Tuning a nanobody against a thiamine-binding domain protein

The target was a thiamine-binding protein domain-containing protein from Spirochaetales, and the sequence used may be just one domain of it. The site centred on a helix, the short loop after it and the strand that follows, with neighbouring helices around the rim.

Target sequence: MKIDVNAIPSAMAIQCLPMGLATKAETYAVVDSVIQMIQASGLSYEVGPFETVIEGPLPQLLELAGQVHAHMLEQGVSTAASYIKLWSGTNMGTTEEKVGKYRK

Starting nanobody, with both chains numbered sequentially as shown: QVQLQESGGGLVQPGGSLRLSCAASGFTLSDYAMSWVRQAPGEGREWVSAILEKSGSTYYADSVKGRFTIARDNVKNTLYLLMDSLKSDDTAVYYCARAPKDRYRSKGDRIWGQGTQVTVSS

Predicted complex (target, then binder):
């Protein structure tokens, strides 16, 4: 049995920093829209004081990261930064094979 | 009482089109970020498309970009997904979802419909 990377539980912590907007209100509006995109993804998430943690399949996490970063660039920022941490853990049932499918 | 009711699913051949509807009651669609999420047999839920509150900005998963269109009708309080150029990989139950009011956690008042089946088969 081969490991299906898309099935491995993953989490992403992301901090999005839109910079160079004229007002604090404009900056907050961009951050709010990023959070709306995360909410609309349907993935489990929690906004922390420094970063938002999102759980889901790795391909969906990476797609979401690219979309929120591109969204910031579309908002008239002079610079956008995203700090990203990725964690993945395999939880292969030993079984079937090595195992299975989990089932699966 | 807050409810979402999907409709418009069915059996369609590859290359065909469908329009899904999601009638909302008990709240105003434009006050929330809204999305379509699908689940194929044996798979987890996969995000398809979203429309943000107020602005109406739209976003699409790469797998459907250029083929699907999300829209909302604020007069009818109804969310739509227009699906063109359907492929067998699009076969799934499609759910309409309302994002939680609490922006800081996924827990809370996220609301799902019961889903509508879309089957793309020759």

All structures and outcomes here were predicted by computer, and none was measured in an experiment. Each trial made substitutions in the baseline, meaning the best nanobody design up to that point.

Trial 1 made Y104R in CDR3, where the tyrosine rested on target V47 and shared a backbone hydrogen bond with it. The substitution was predicted to be harmless, but brought no gain and was not kept. Arginine lost the packing and preserved the backbone bond, suggesting that the ring mattered little.

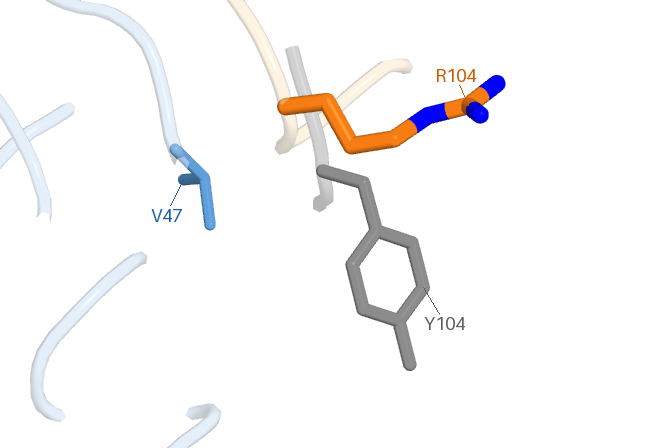
Y104R beside target V47, with the old side chain in gray, the new one in orange and the target in blue. Throughout, dashed lines are the polar contacts of just the one model drawn; only those that persist from model to model count as bonds in the text.

Trial 2 combined Y59A in CDR2 with A99D in CDR3. Y59 lay against target M37 and H71, hydrogen bonding to the histidine, while A99 touched target Q39. The pair was predicted to bind much more weakly and was dropped. The variant could not be placed reliably; removing a large side chain or crowding a charge against the helix could each have been responsible.

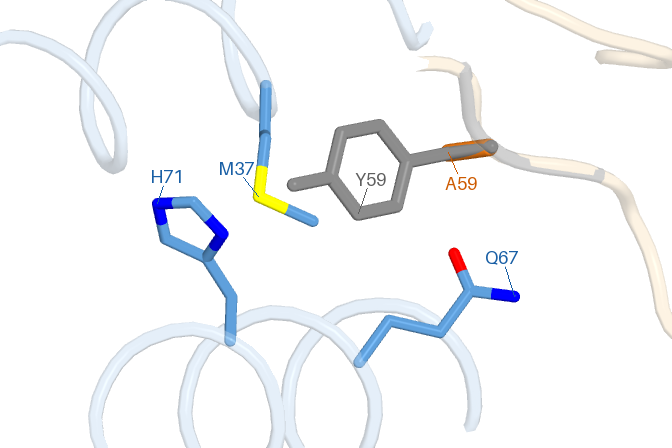
Y59A overlaid on the baseline pose, near target M37, Q67 and H71.

Trial 3 paired R103Q with S106I in CDR3. Binder R103 lay along the target helix, with a salt bridge to D32 and a hydrogen bond to Q39, and S106 bonded to target S44 and Y45. Predicted binding fell sharply, so the baseline stood. No dependable pose emerged, perhaps because polar contacts with both helix and strand were disturbed.

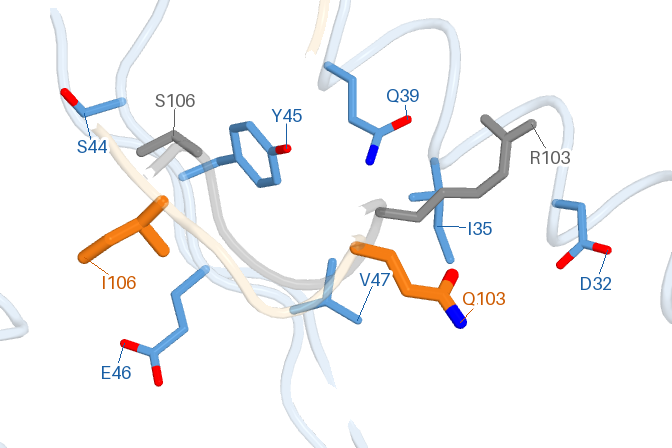
R103Q and S106I with target D32, Q39, S44 and Y45.

Trial 4 tried Y59K, replacing the tyrosine that met target M37 and H71. This design was predicted to bind more tightly and became the baseline. Lysine kept those contacts and added a salt bridge to target E74, while binder R110 gained bonds to the backbone of target G42 and L43. Lysine probably suited the spot because its carbon chain could pack while its charged tip reached the acid.

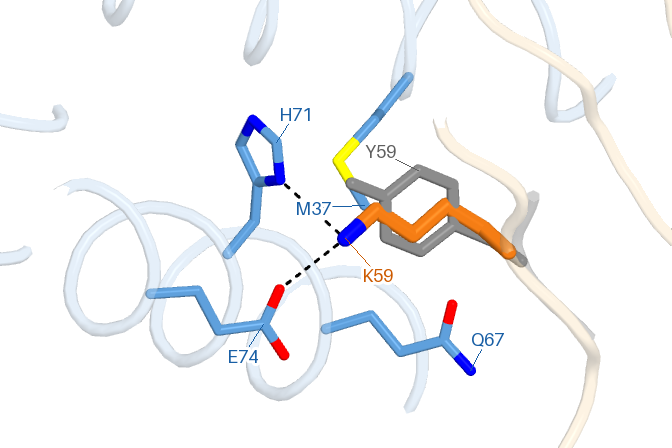
Y59K among target M37, Q67, H71 and E74.

Trial 5 made R105S at a CDR3 position whose backbone bonded to target Y45. Predicted binding was essentially unchanged, and the baseline stayed. Serine made the same bond, so the long side chain appeared dispensable.

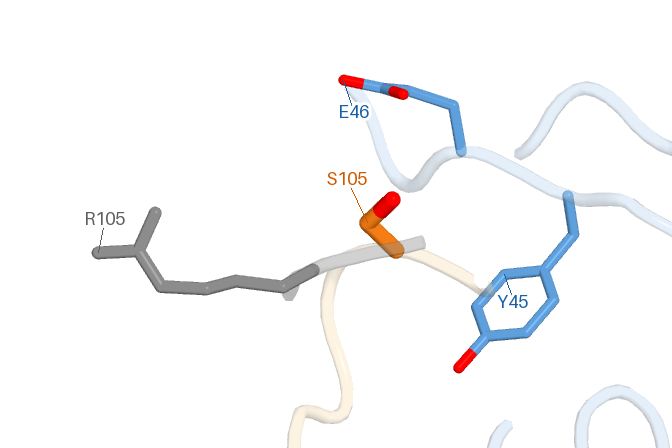
R105S beside target Y45 and E46.

Trial 6 brought together S57N, R103I, R105Q and S106G. In the binder, S57 had no consistent partner, R103 paired with target D32, and R105 and S106 met target Y45. The set was predicted to be very harmful and was discarded. With no trustworthy pose, the cause stayed open, though lost positive charge and a loop loosened by glycine were both plausible.

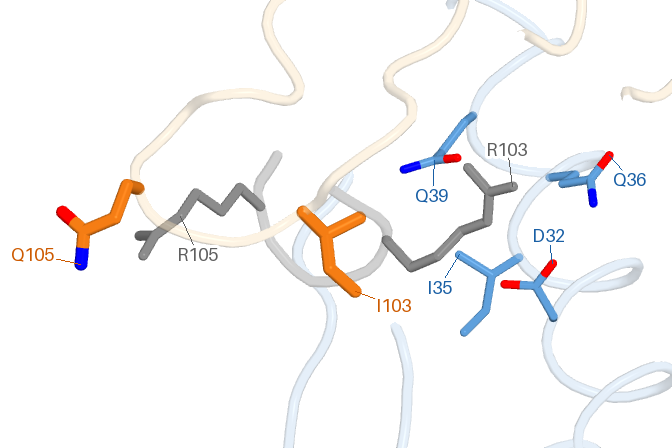
R103I and R105Q overlaid on the baseline pose, with target D32, I35, Q36 and Q39.

Trial 7 combined E53R, Y104R, R105S and R110Y. E53 in CDR2 touched target Q36, Y104 now only grazed target V47, R105 bonded to target Y45, and R110 bonded to the target backbone at Q39, G42 and L43. The result was predicted to bind more tightly, and all four substitutions entered the baseline.

R53 formed a salt bridge to target D32, while binder R103 gave up that bridge and paired with the backbone of target V47. R104 reached target E96, despite coming near the target's own R103. S105 paired with the backbone of target Y45, and Y110 lay across target Q39, G42 and L43. Replacing an acid with a base near D32 made chemical sense, but no single substitution could be credited.

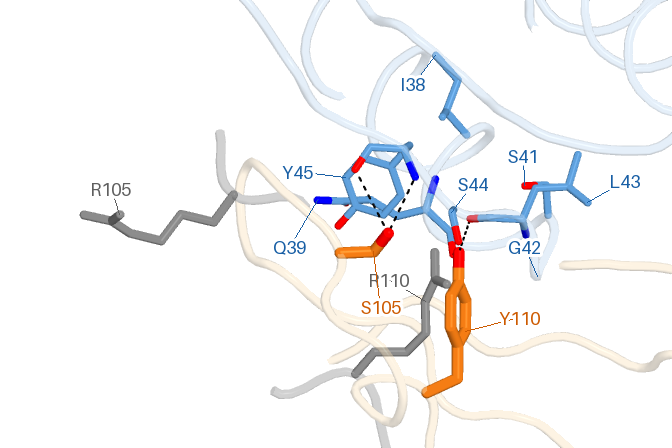
R110Y and R105S with target Q39, G42, L43 and Y45.

Trial 8 made R53M and K59Y, replacing the residues that formed salt bridges to target D32 and E74. The variant was predicted to bind much more weakly and was set aside. M53 made no lasting contact, and Y59 held target M37 and H71 but not E74. Losing both charge pairs was a likely cause.

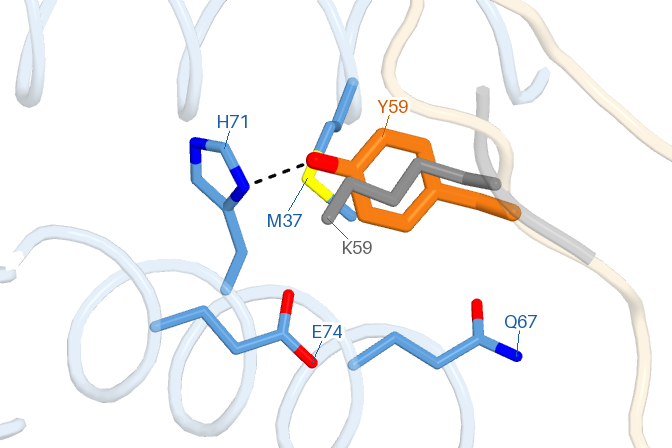
K59Y among target M37, Q67, H71 and E74.

Trial 9 tested R53M alone, removing the arginine that met target D32 and Q36. It too was predicted to be very harmful, so R53 stayed. The nanobody had no reliable pose even with K59 intact. Since glutamate had been tolerated here earlier, the position may have favored a polar side chain, beyond any benefit from positive charge.

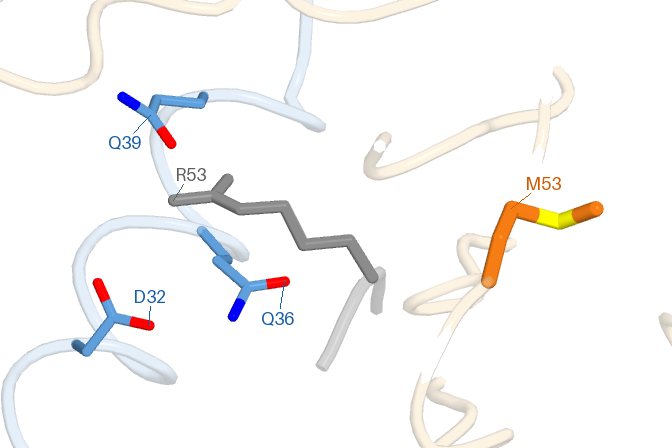
R53M overlaid on the baseline pose, near target D32, Q36 and Q39.

Trial 10 paired L52I with R103Y. L52 in CDR2 sat against target S33, Q36 and M37, and binder R103 ran alongside target V47. Much weaker binding was predicted, and neither substitution was kept. I52 retained the leucine's partners, while Y103 touched target I35 and V47 but moved its backbone bond to target Y45. Nearby, binder A99, P100 and K101 each lost a contact, hinting at an unfavorable shift in CDR3, although isoleucine could also have contributed.

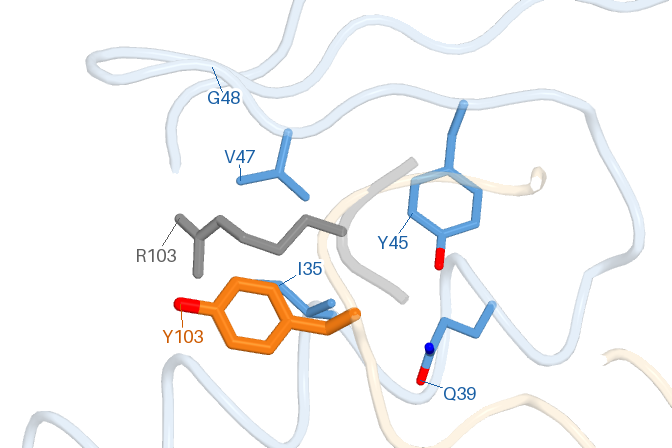
R103Y with target I35, Q39, Y45 and V47.

Trial 11 made A50I in CDR2, where alanine just brushed target A40. Predicted binding dropped steeply, and the alanine stayed. The variant found no convincing placement, probably because there was too little room for a branched side chain so close to the helix.

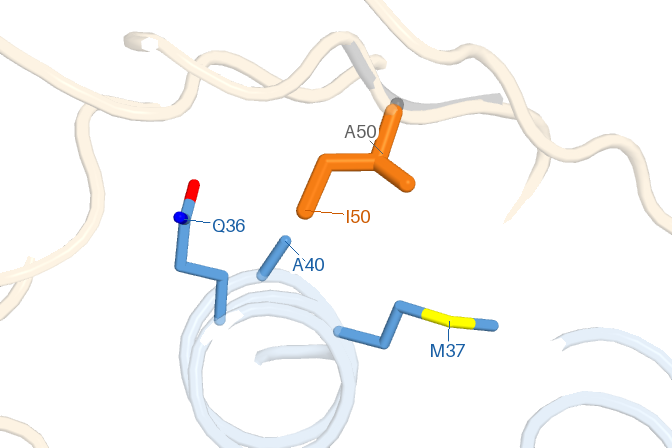
A50I overlaid on the baseline pose, near target Q36, M37 and A40.

Trial 12 combined S35L, A99L, K101T and S105L. Binder S35, in CDR1, and A99 both touched target A40, K101 bonded through its backbone to target Q39, and S105 paired with target Y45. Together they were predicted to be very harmful and were rejected. The pose was uncertain, but leucines in place of small, closely fitted residues may have held the surfaces apart.

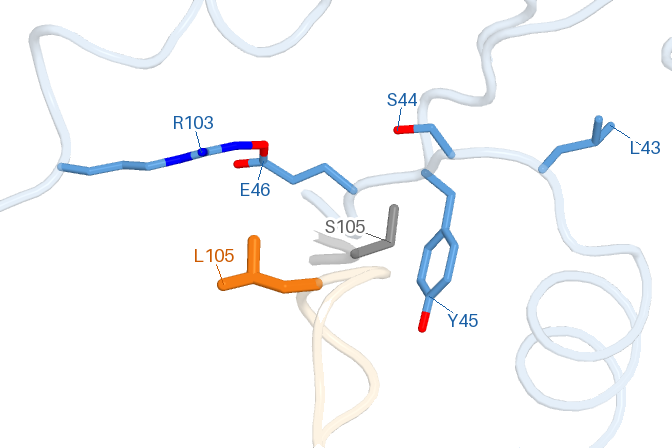
S105L with target L43, S44, Y45, E46 and R103.

Trial 13 made A33L, K54T, R103F and R104W. Binder A33 and K54 lightly touched target Q36, binder R103 paired with target V47, and R104 bridged to target E96. This variant was predicted to bind far more weakly, leaving the baseline unchanged. No clear pose formed. Adding bulk while removing three positive charges may have suited this acid-rimmed site poorly.

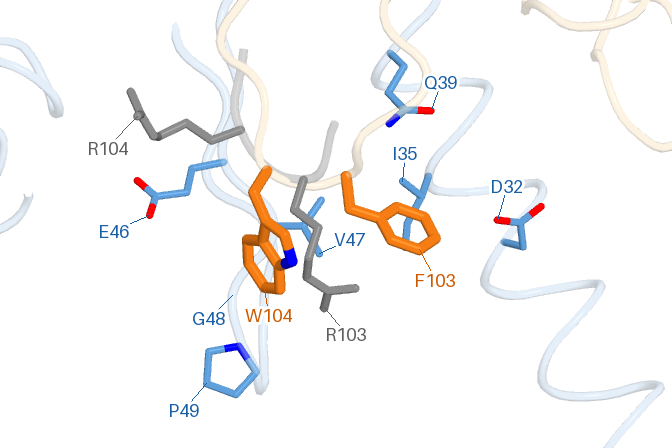
R103F and R104W overlaid on the baseline pose, with target D32, I35, E46 and V47.

Trial 14 paired A33S in CDR1 with D109K in CDR3. A33 skimmed target Q36 and A40, and D109 had no regular contact with the target. The pair was predicted to be helpful and joined the baseline.

Neither new side chain gained a partner, so their own contacts did not explain the result. Elsewhere, binder W47 bonded to the backbone of target A40, R104 took over the pairing with target V47, and R53 lost its bridge to target D32. In this design, binder K54 paired with D32 and K107 with target E96. A more positive surface or a small adjustment of the loops may have helped.

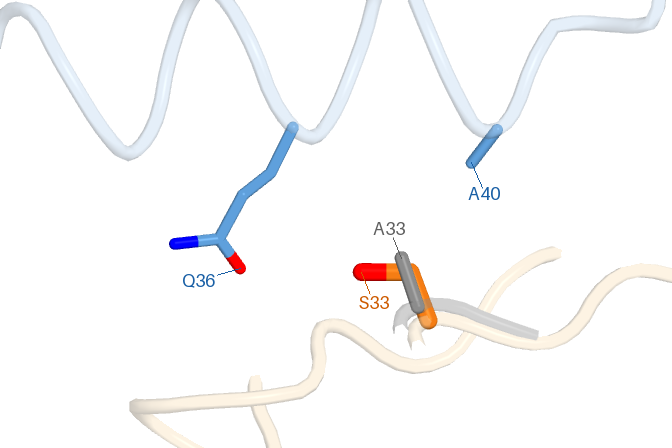
A33S beside target Q36 and A40.

Trial 15 combined L52A, P100T, R104V and Y110I. L52 rested on target Q36 and M37, P100 met target Q39 and Y45, R104 paired with target V47, and Y110 covered the target's short loop. Predicted binding was much weaker, and the set was dropped. The complex could not be modelled with confidence, possibly because it lost packing, the tyrosine hydroxyl and the stiffness of proline all at once.

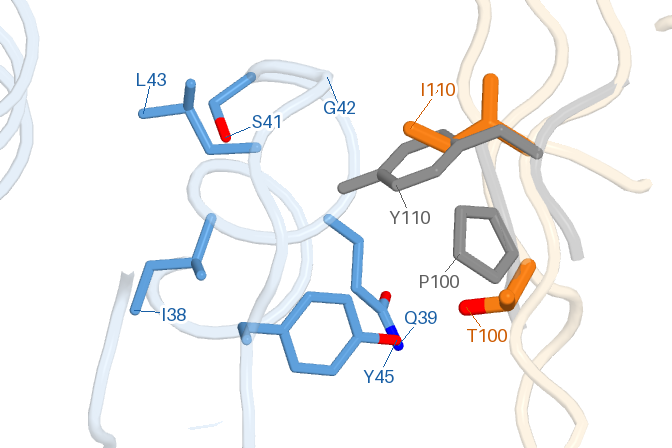
Y110I and P100T overlaid on the baseline pose, with target Q39, G42, L43 and Y45.

Trial 16 made S33G, removing a binder serine in only glancing contact with target Q36 and A40. The design was predicted to bind more weakly, so serine remained. Glycine had no stable contact, and packing was lost between Y110 and target Q39 and between binder W112 and target G42. A small side chain here may have helped seat the nanobody.

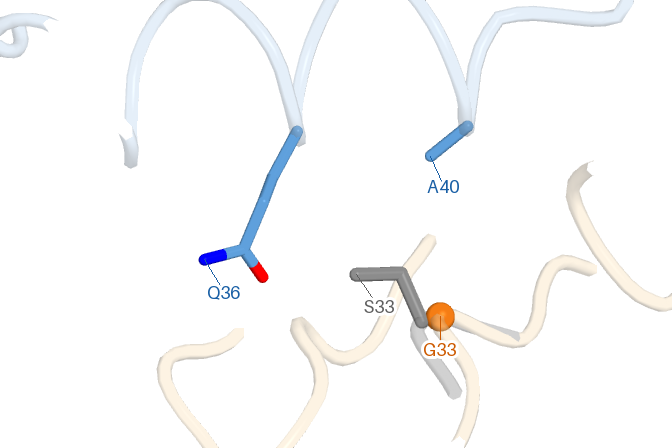
S33G beside target Q36 and A40.

Trial 17 brought together L52F, R103S, R104Y and S105D. L52 touched target Q36 and M37, binder R103 lay loosely over helix and strand, R104 paired with target V47, and S105 bonded to target Y45 and E46. The combination was predicted to be very harmful and was not adopted. Its placement was unresolved; an aspartate beside target E46, lost positive charge and crowding by phenylalanine were all possible causes.

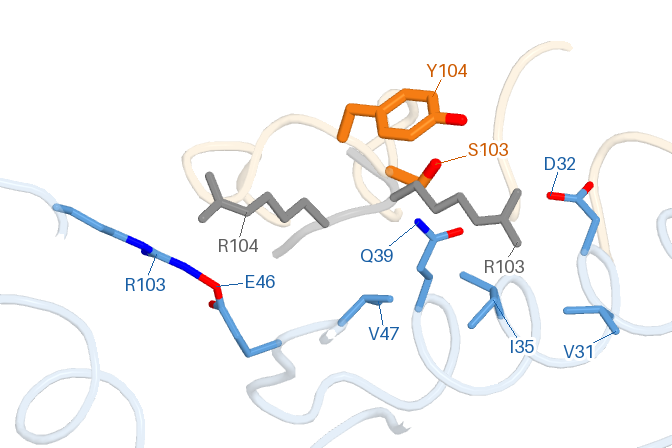
R103S and R104Y overlaid on the baseline pose, with target D32, I35, E46 and V47.

Trial 18 tried K54L in CDR2, where lysine formed a salt bridge to target D32 and leaned on target Q36. Far weaker binding was predicted, and lysine was retained. No credible pose remained, and the simplest reading was that leucine could not supply a charged partner for D32.

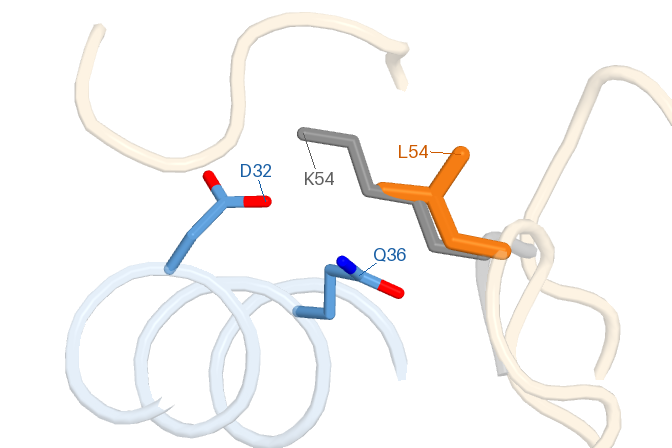
K54L overlaid on the baseline pose, near target D32 and Q36.

The best design overall came from trial 14. It carried A33S, E53R, Y59K, Y104R, R105S, D109K and R110Y, and was predicted to bind much more tightly than the starting nanobody.

Final sequence: QVQLQESGGGLVQPGGSLRLSCAASGFTLSDYSMSWVRQAPGEGREWVSAILRKSGSTKYADSVKGRFTIARDNVKNTLYLLMDSLKSDDTAVYYCARAPKDRRSSKGKYIWGQGTQVTVSS

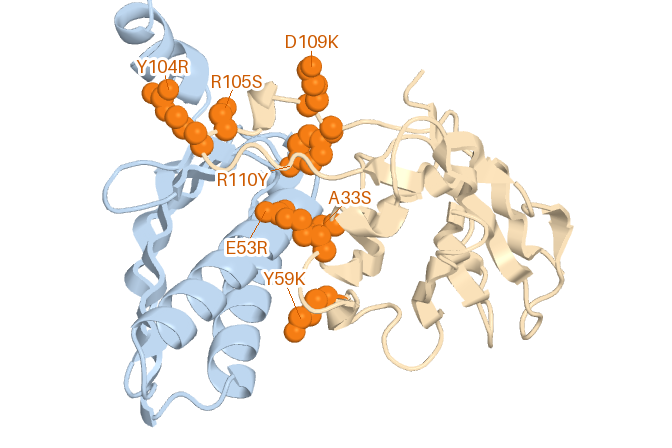
The whole final complex, with the target in pale blue, the binder in pale orange and side chains that differ from the start as orange spheres.

The predictions favored a binder that met the target's acids with long, positive side chains. The clearest cases were K59, which reached target E74 while packing on M37 and H71, and the R53 and K54 pair near target D32 and Q36. Between these regions, binder L52 lay against the helix. Around target A40, the favored designs kept small residues at binder positions 33, 35, 50 and 99, with framework W47 alongside.

CDR3 held target Q39 and the strand from Y45 to V47 largely through its backbone, using P100, D102 and positions 104 to 106. That may be why Y104R and R105S were each tolerated alone. Y110 offered both a ring and hydrogen bonding to the target's short loop, though its contribution was never isolated.

The predictions argued against hydrophobic replacements at binder positions 53 and 54, extra bulk at 50 and glycine at 33. Every variant that replaced binder R103 also fared much worse, but always alongside other substitutions, so keeping that arginine was only the cautious reading.